# Nanobody mutations against a Thermomonas single-stranded DNA-binding protein

The target was single-stranded DNA-binding protein from Thermomonas, possibly one domain of it.

Target sequence: MKLQIEITATTATTKSGTTKAGKPWQIIEQGGMVTFPNGERRRSSLQLEADAPDLQPGIYEPKDDALYPGDFGSVQISMRAKNWQRVDSKSAGK

Starting nanobody, numbered sequentially along the chain: DVQLQASGGGSVQAGGSLRLSCVASQNIPPSVTMGWYRQVPGSQRERVALINDVGTIYAGSVEGRFTISRDNAKNSIYLQMNNLKPEDSAVYYCRAELSQVYWGQGTQVTVSS

The predicted pose of the binder on its target:
């Protein structure tokens, strides 16, 4: 079973806040619903680079390069759009 | 509902300048992101510039040439476009990220070589 995110938002929006040190931060994200292999669904988003076009709504899966090591031997997955690829027929290129 | 009225487009020779304006029909809090997208026929709209109370974000293709600004007293944002190139030709759309995303009608910018 594959981890998938369905991007349902038609456009990206900004998200911002401040760190505990008071530094402002800002990202561009496009929202959707992630479905885990166990059937659990949660609201989620993919983060876009400023130069990247907004995503076409559709089903996305992580590329191999989305996986990276975290603390204490954990495996983490990047939620950056560049590390995901569209897999439904609208984005397949064919 | 919020209405966004964009203006200031037109035709200009390469190297020229234009200033786009967008007036909102109501007050938009400074924390709300506003900005400009553009679209060439047959392509998706692409992000050009964004502004909110945190700062600005520019597409790399326009950074250093375009400047977004905001006048909260006039419910307006502006896009100063300098050193225009033929690849900047597009319909430019004003946009606001309120409870939902609102778009203006667009204003045509045409840059001839």
């Amino acid at each position: 079973m594959k981890l998938q995110i369905e991007i349902t938002a038609t456009t990206a929006t900004t998200k911002s806040g401040t760190t505990k040190a008071g530094k402002p931060w800002q990202i561009i994200e496009q929202g959707g619903m992630v479905t885990f292999p166990n059937g659990e669904r949660r609201r989620s988003s993919l983060q876009l680079e400023a130069d990247a076009p907004d995503l076409q709504p559709g089903i996305y899966e992580p590329k191999d390069d989305a996986l990276y090591p975290g603390d204490f031997g954990s495996v983490q997955i990047s939620m950056r759009a560049k590390n995901w690829q569209r897999v439904d027929s609208k984005s397949a290129g064919k | 509902d919020v209405q966004l009225q964009a203006s200031g487009g037109g035709s200009v020779q390469a190297g020229g300048s234009l200033r786009l304006s967008c007036v909102a029909s109501q007050n938009i809090p400074p924390s709300v992101t506003m900005g400009w997208y553009r679209q060439v026929p047959g392509s998706q709209r692409e992000r050009v510039a964004l502004i909110n109370d945190v700062g600005t974000i520019y597409a790399g293709s326009v950074e250093g040439r375009f400047t977004i600004s905001r006048d909260n007293a006039k419910n307006s944002i502006y896009l100063q476009m300098n050193n225009l190139k033929p690849e900047d030709s597009a319909v430019y759309y004003c946009r606001a990220e309120l409870s939902q995303v609102y778009w203006g009608q667009g204003t045509q910018v045409t840059v001839s070589s």

All structures and binding effects here were computed, and would need experiments to confirm them.

## The binder's CDR2 and CDR1

The I57S mutant came out behind the reference, the best design so far, in the prediction. Ile57 in CDR2 had rested against the target's Gln26 and Ile28, which serine only grazed. The binder's Val54 gained contact with target Ser16, but this apparently did not make up for the lost hydrophobic bulk.

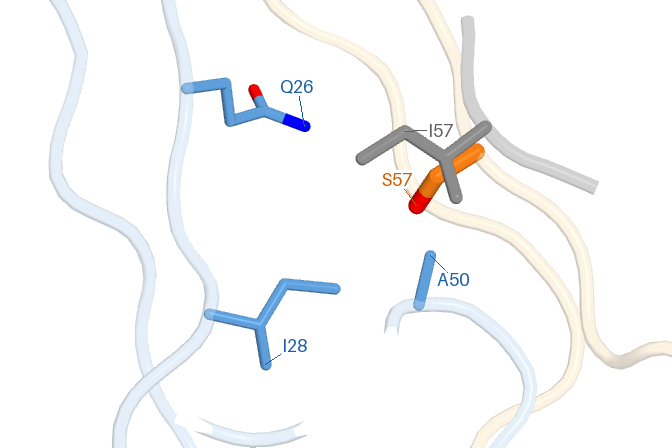
I57S beside target Gln26, Ile28 and Ala50, with the old side chain gray, the new one orange and target residues blue. Each close-up shows one of several predicted models, with close polar atoms joined by dashes; a bond that most other predictions lack is treated as absent in the text.

T33E, in CDR1, fell far behind in the prediction. Thr33 had sat against the target's Thr14 and hydrogen-bonded to it. With glutamate the complex could not be modelled reliably, so any explanation was tentative, though a long, charged side chain may not have fitted there.

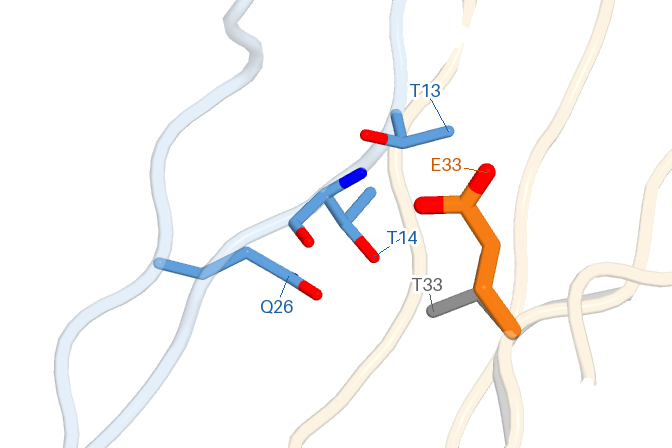
T33E laid onto the earlier design's pose, with target Thr13, Thr14 and Gln26.

A59H came out ahead in the prediction and became the reference. Ala59 in CDR2 had scarcely reached Asp51, in a target loop, whereas histidine lay against it. The larger, polar ring probably supplied contact that a methyl group could not.

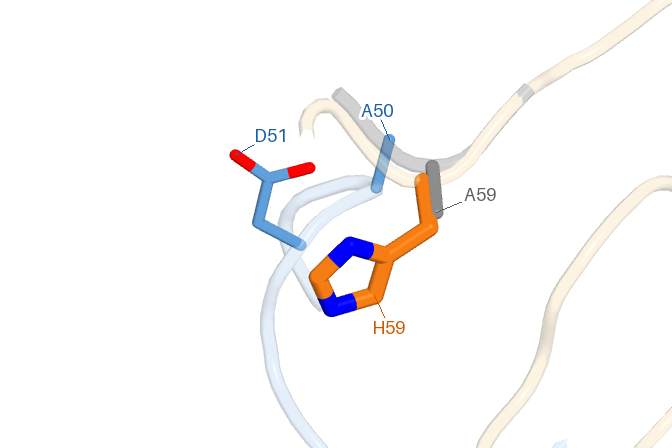
A59H with target Ala50 and Asp51.

The prediction put T33N far behind. Asparagine hydrogen-bonded to the backbone of target Thr14 but lacked threonine's close fit against that residue. The binder's Glu97 also lost its packing and side-chain hydrogen bond with Thr14, while its Val54 gained contact with target Pro24. The damage thus seemed to spread from CDR1 to CDR3.

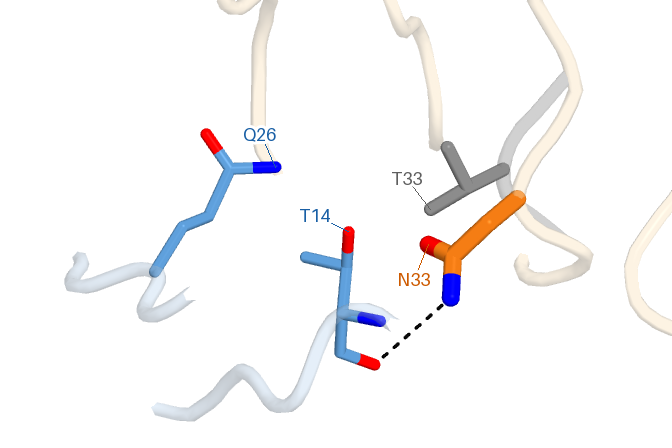
T33N with target Thr14 and Gln26.

## Around target residues 11–14, Gln26 and Asp51

R95P, in CDR3, also came out far behind in the prediction. Arg95 had hydrogen-bonded to the target's Thr11 and to the backbone of its Ala12, while proline made no lasting contact. Proline has neither arginine's reach nor its hydrogen-bond donors, and it may also have strained the base of the loop.

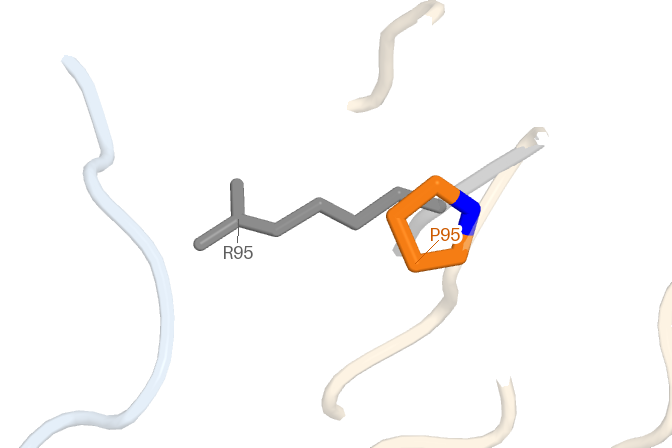
R95P, with the old binder laid onto the new pose and no target residue near enough to draw.

With T56P the design moved ahead in the prediction, and the mutation joined A59H in the reference. Thr56 in CDR2 had made no consistent contact, and proline only brushed target Gln26. However, the backbone of the binder's neighboring Gly55 gained a hydrogen bond to Gln26. Proline restricts backbone motion, so it may have held the loop in a shape suited to that bond.

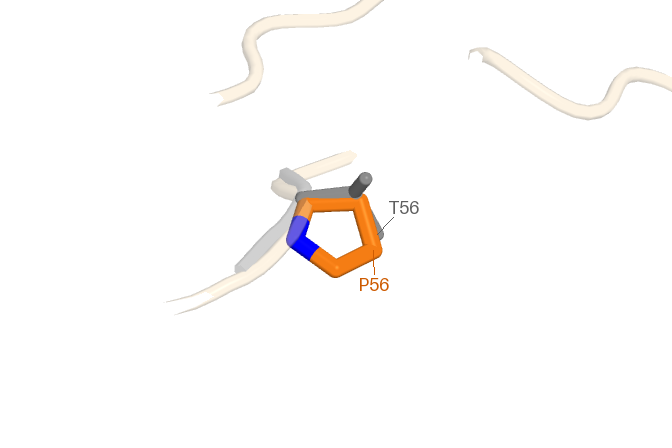
T56P, with no target residue near enough to draw.

T33P finished behind in the prediction. Proline kept the snug contact with target Thr14 but had no hydroxyl to form threonine's hydrogen bond. A compact shape appeared to meet only part of this position's needs.

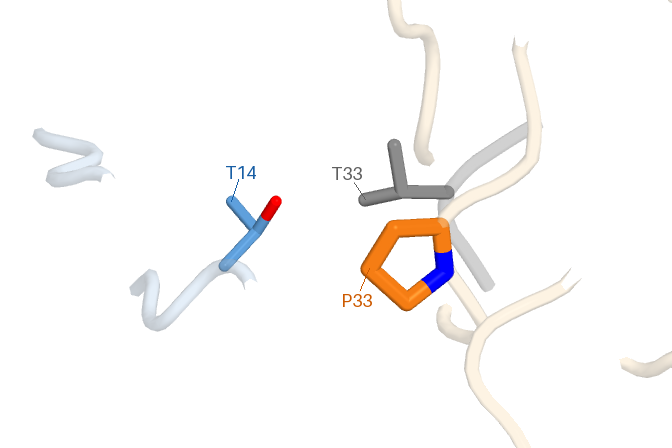
T33P with target Thr14.

Y58F came out about level in the prediction and was not kept. Both rings at this CDR2 position only skimmed the target's Ala50 and Asp51, which suggested that the tyrosine hydroxyl added little to the interface.

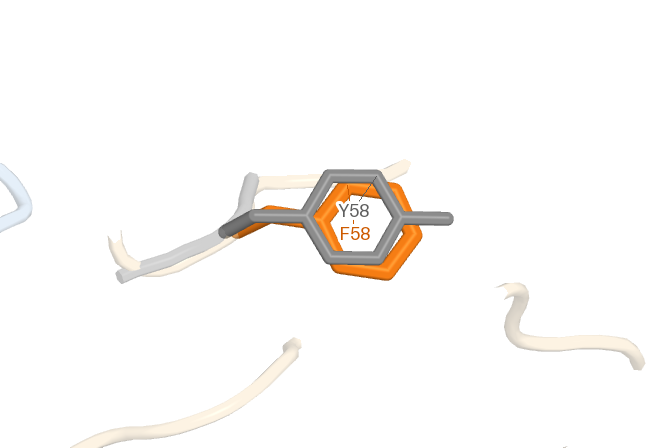
Y58F, with no target residue near enough to draw.

## The binder's CDR3 and the middle of CDR2

In the prediction, E97L ended up behind. Glu97 in CDR3 had lain against the target's Thr13 and Thr14, hydrogen-bonding to both the backbone and side chain of Thr14. Leucine retained only the Thr13 contact. Elsewhere in the binder, Tyr37 gained a hydrogen bond to target Thr11, Asn52 gained one to Thr14, and Leu50 shifted from target Ile28 to Thr14. These changes seemingly fell short of replacing glutamate's contacts.

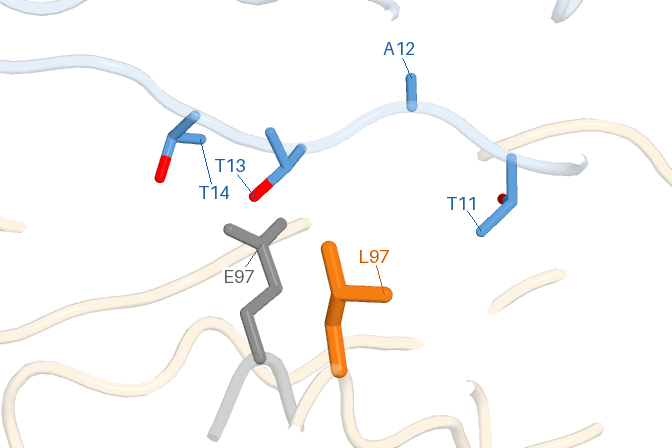
E97L with target Thr11, Ala12, Thr13 and Thr14.

V54Q trailed the reference in the prediction. Val54 in CDR2 had fitted against target Gln26, whereas glutamine made only glancing contact with Ser16, Pro24 and Gln26. A flexible, polar side chain probably settled onto this patch less well than a compact, nonpolar one.

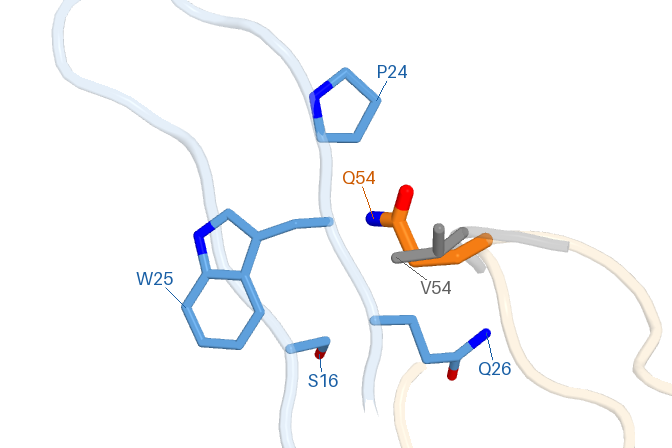
V54Q with target Ser16, Pro24, Trp25 and Gln26.

V101G, in CDR3, dropped far behind in the prediction. Val101 had pressed against target Thr11, and glycine had no stable contact. The binder's framework Tyr37 also lost its hydrogen bond and packing with target Asp54, suggesting that valine helped to seat more than its own corner of the interface.

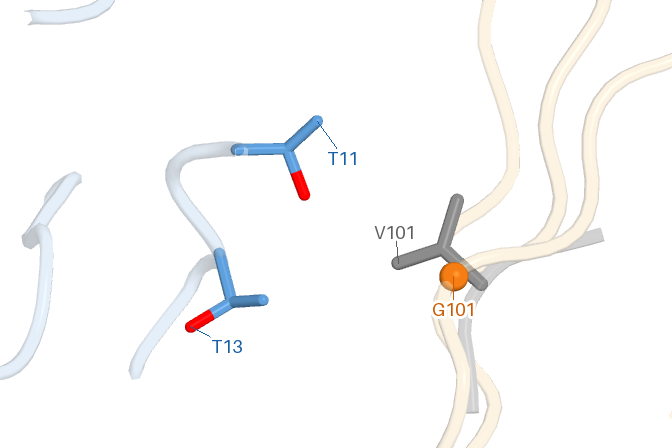
V101G with target Thr11 and Thr13.

The prediction placed V101Y far behind as well. Tyrosine kept valine's contact with target Thr11 and added Thr13, so the contacts alone did not explain the result. The ring may have been too bulky for the site.

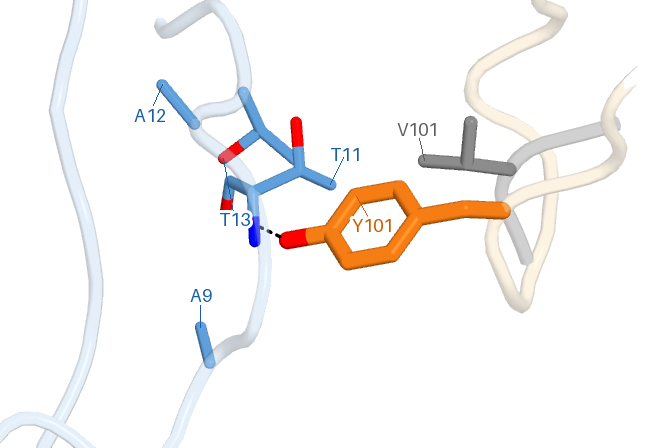
V101Y with target Ala9, Thr11, Ala12 and Thr13.

G55T left the prediction about even and was not carried forward. Glycine and threonine at this CDR2 position both hydrogen-bonded to target Gln26 through the backbone, an interaction that apparently did not need a side chain.

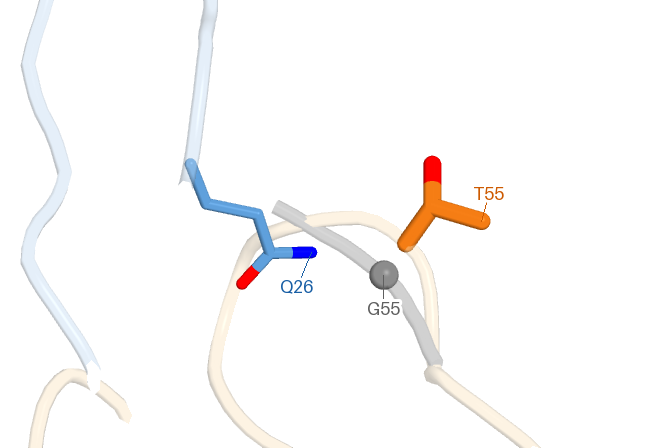
G55T with target Gln26.

V54G came out behind in the prediction. Valine's close contact with target Gln26 gave way to faint contact with Pro24 and Gln26. Taken with V54Q, this suggested that valine's branched, nonpolar shape mattered, since neither removing it nor substituting a longer polar chain preserved the fit.

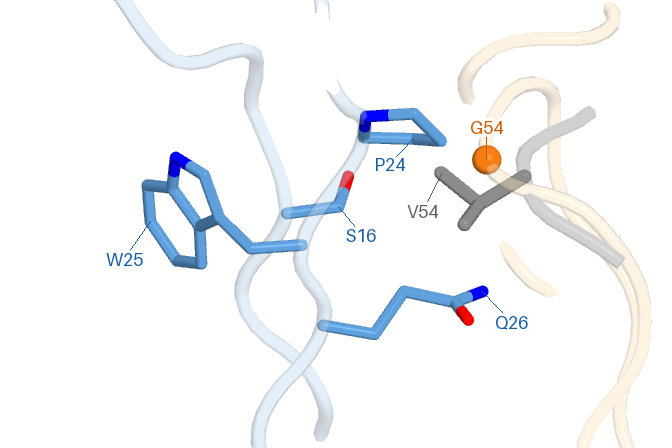
V54G with target Ser16, Pro24, Trp25 and Gln26.

## Facing the target's Thr14 and its neighbors

E97Y ran about level with the reference in the prediction, and glutamate was retained. Tyrosine gave up the hydrogen bonds to target Thr14 but spread across Thr11, Ala12 and Thr13. The binder's Thr33 and Tyr37 gained hydrogen bonds to target Thr13 and Thr11 respectively, and its Leu50 moved from target Ile28 to Thr14. Glutamate's bonds therefore seemed replaceable, perhaps because the ring covered more surface than leucine had.

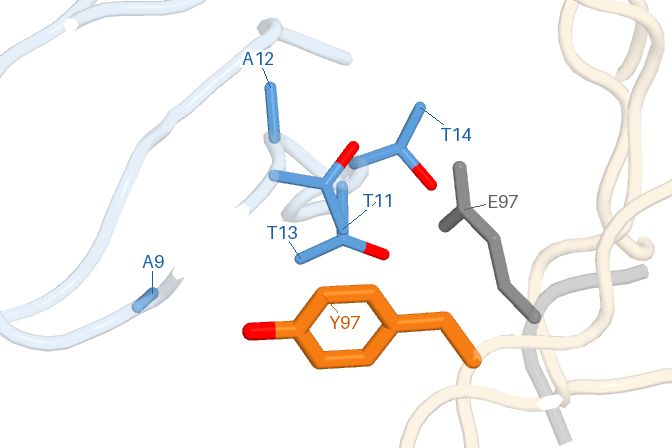
E97Y with target Ala9, Thr11, Ala12, Thr13 and Thr14.

T33N, now in the reference that included T56P, again came out far behind in the prediction. This time asparagine both lay against target Thr14 and hydrogen-bonded to its backbone. Yet the binder's Glu97 once more lost its packing and side-chain bond with Thr14. Asparagine probably disturbed the way the two binder residues shared this threonine.

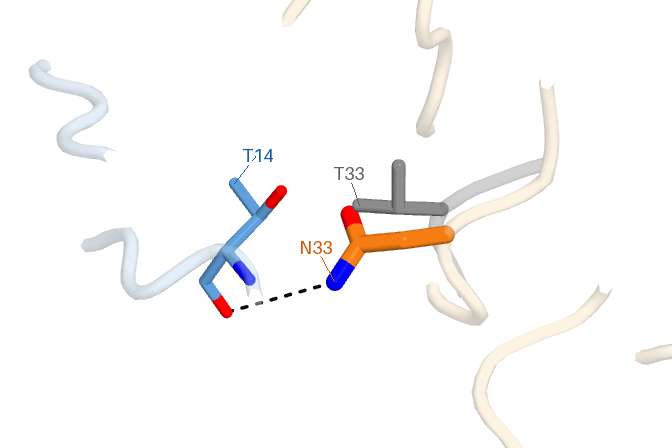
T33N with target Thr14.

N52T pulled ahead in the prediction and became the reference. Threonine at this CDR2 position kept asparagine's hydrogen bond to target Gln26 and also nestled against Thr14. The binder's Asp53 gained a hydrogen bond to target Ser16, and its Val54 reached target Gly17. The backbone bond to Gln26 passed from the binder's Gly55 to Pro56. The short, branched side chain may have let the loop settle closer to the target's strands.

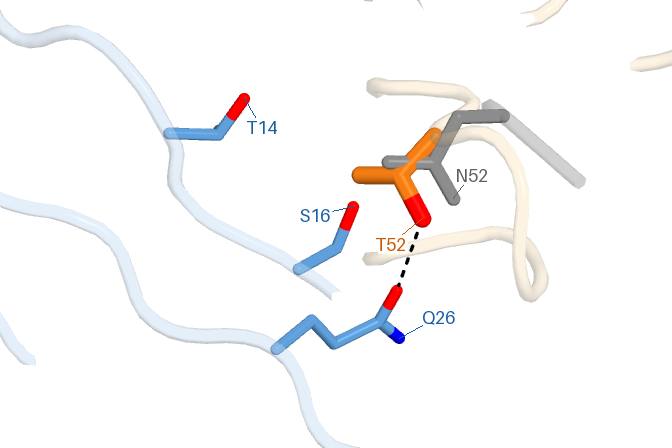
N52T with target Thr14, Ser16 and Gln26.

## The whole interface

The best design carried N52T/T56P/A59H, all in CDR2. It came out far ahead of the starting nanobody in the prediction, and its interface was modelled with confidence.

Final sequence: DVQLQASGGGSVQAGGSLRLSCVASQNIPPSVTMGWYRQVPGSQRERVALITDVGPIYHGSVEGRFTISRDNAKNSIYLQMNNLKPEDSAVYYCRAELSQVYWGQGTQVTVSS

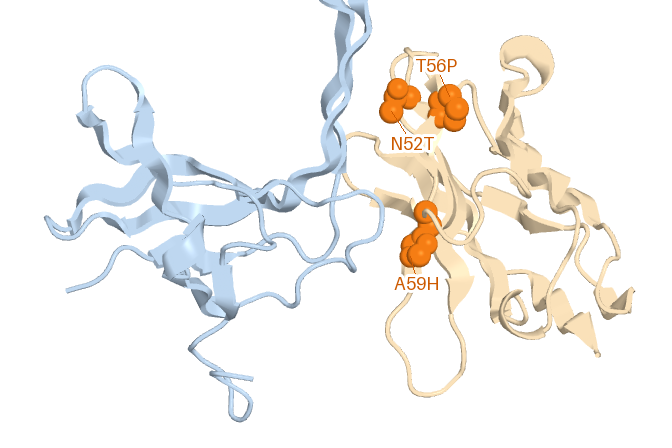
The final complex, with the target pale blue, the binder pale orange and the side chains that differ from the start as orange spheres.

Along target residues 11–14, the predictions favored a close fit combined with hydrogen bonding. Binder position 33 did best with small, hydroxyl-bearing threonine against Thr14. Long, hydrogen-donating Arg95 reached the target's Thr11 and Ala12, and medium-sized, nonpolar Val101 covered Thr11. Position 97 accepted either glutamate's hydrogen bonds or tyrosine's broad surface.

Around the target's Gln26 and Ile28, the predictions favored branched side chains on the binder: polar Thr52 and nonpolar Val54 and Ile57. They also favored proline at 56, probably for loop shape, and histidine at 59 against target Asp51. Positions 55 and 58 tolerated the substitutions tried.

The binder's framework held the target's 49–54 loop. Arg47 formed a salt bridge with Asp54 and hydrogen bonds to the loop backbone, supported by Tyr37, Gln44 and Gly60. These binder residues were never mutated, so their importance was inferred from contacts alone.

The predictions weighed most heavily against glutamate or asparagine at binder position 33, proline at 95, and glycine or tyrosine at 101. They also disfavored proline at 33, glutamine or glycine at 54, serine at 57 and leucine at 97.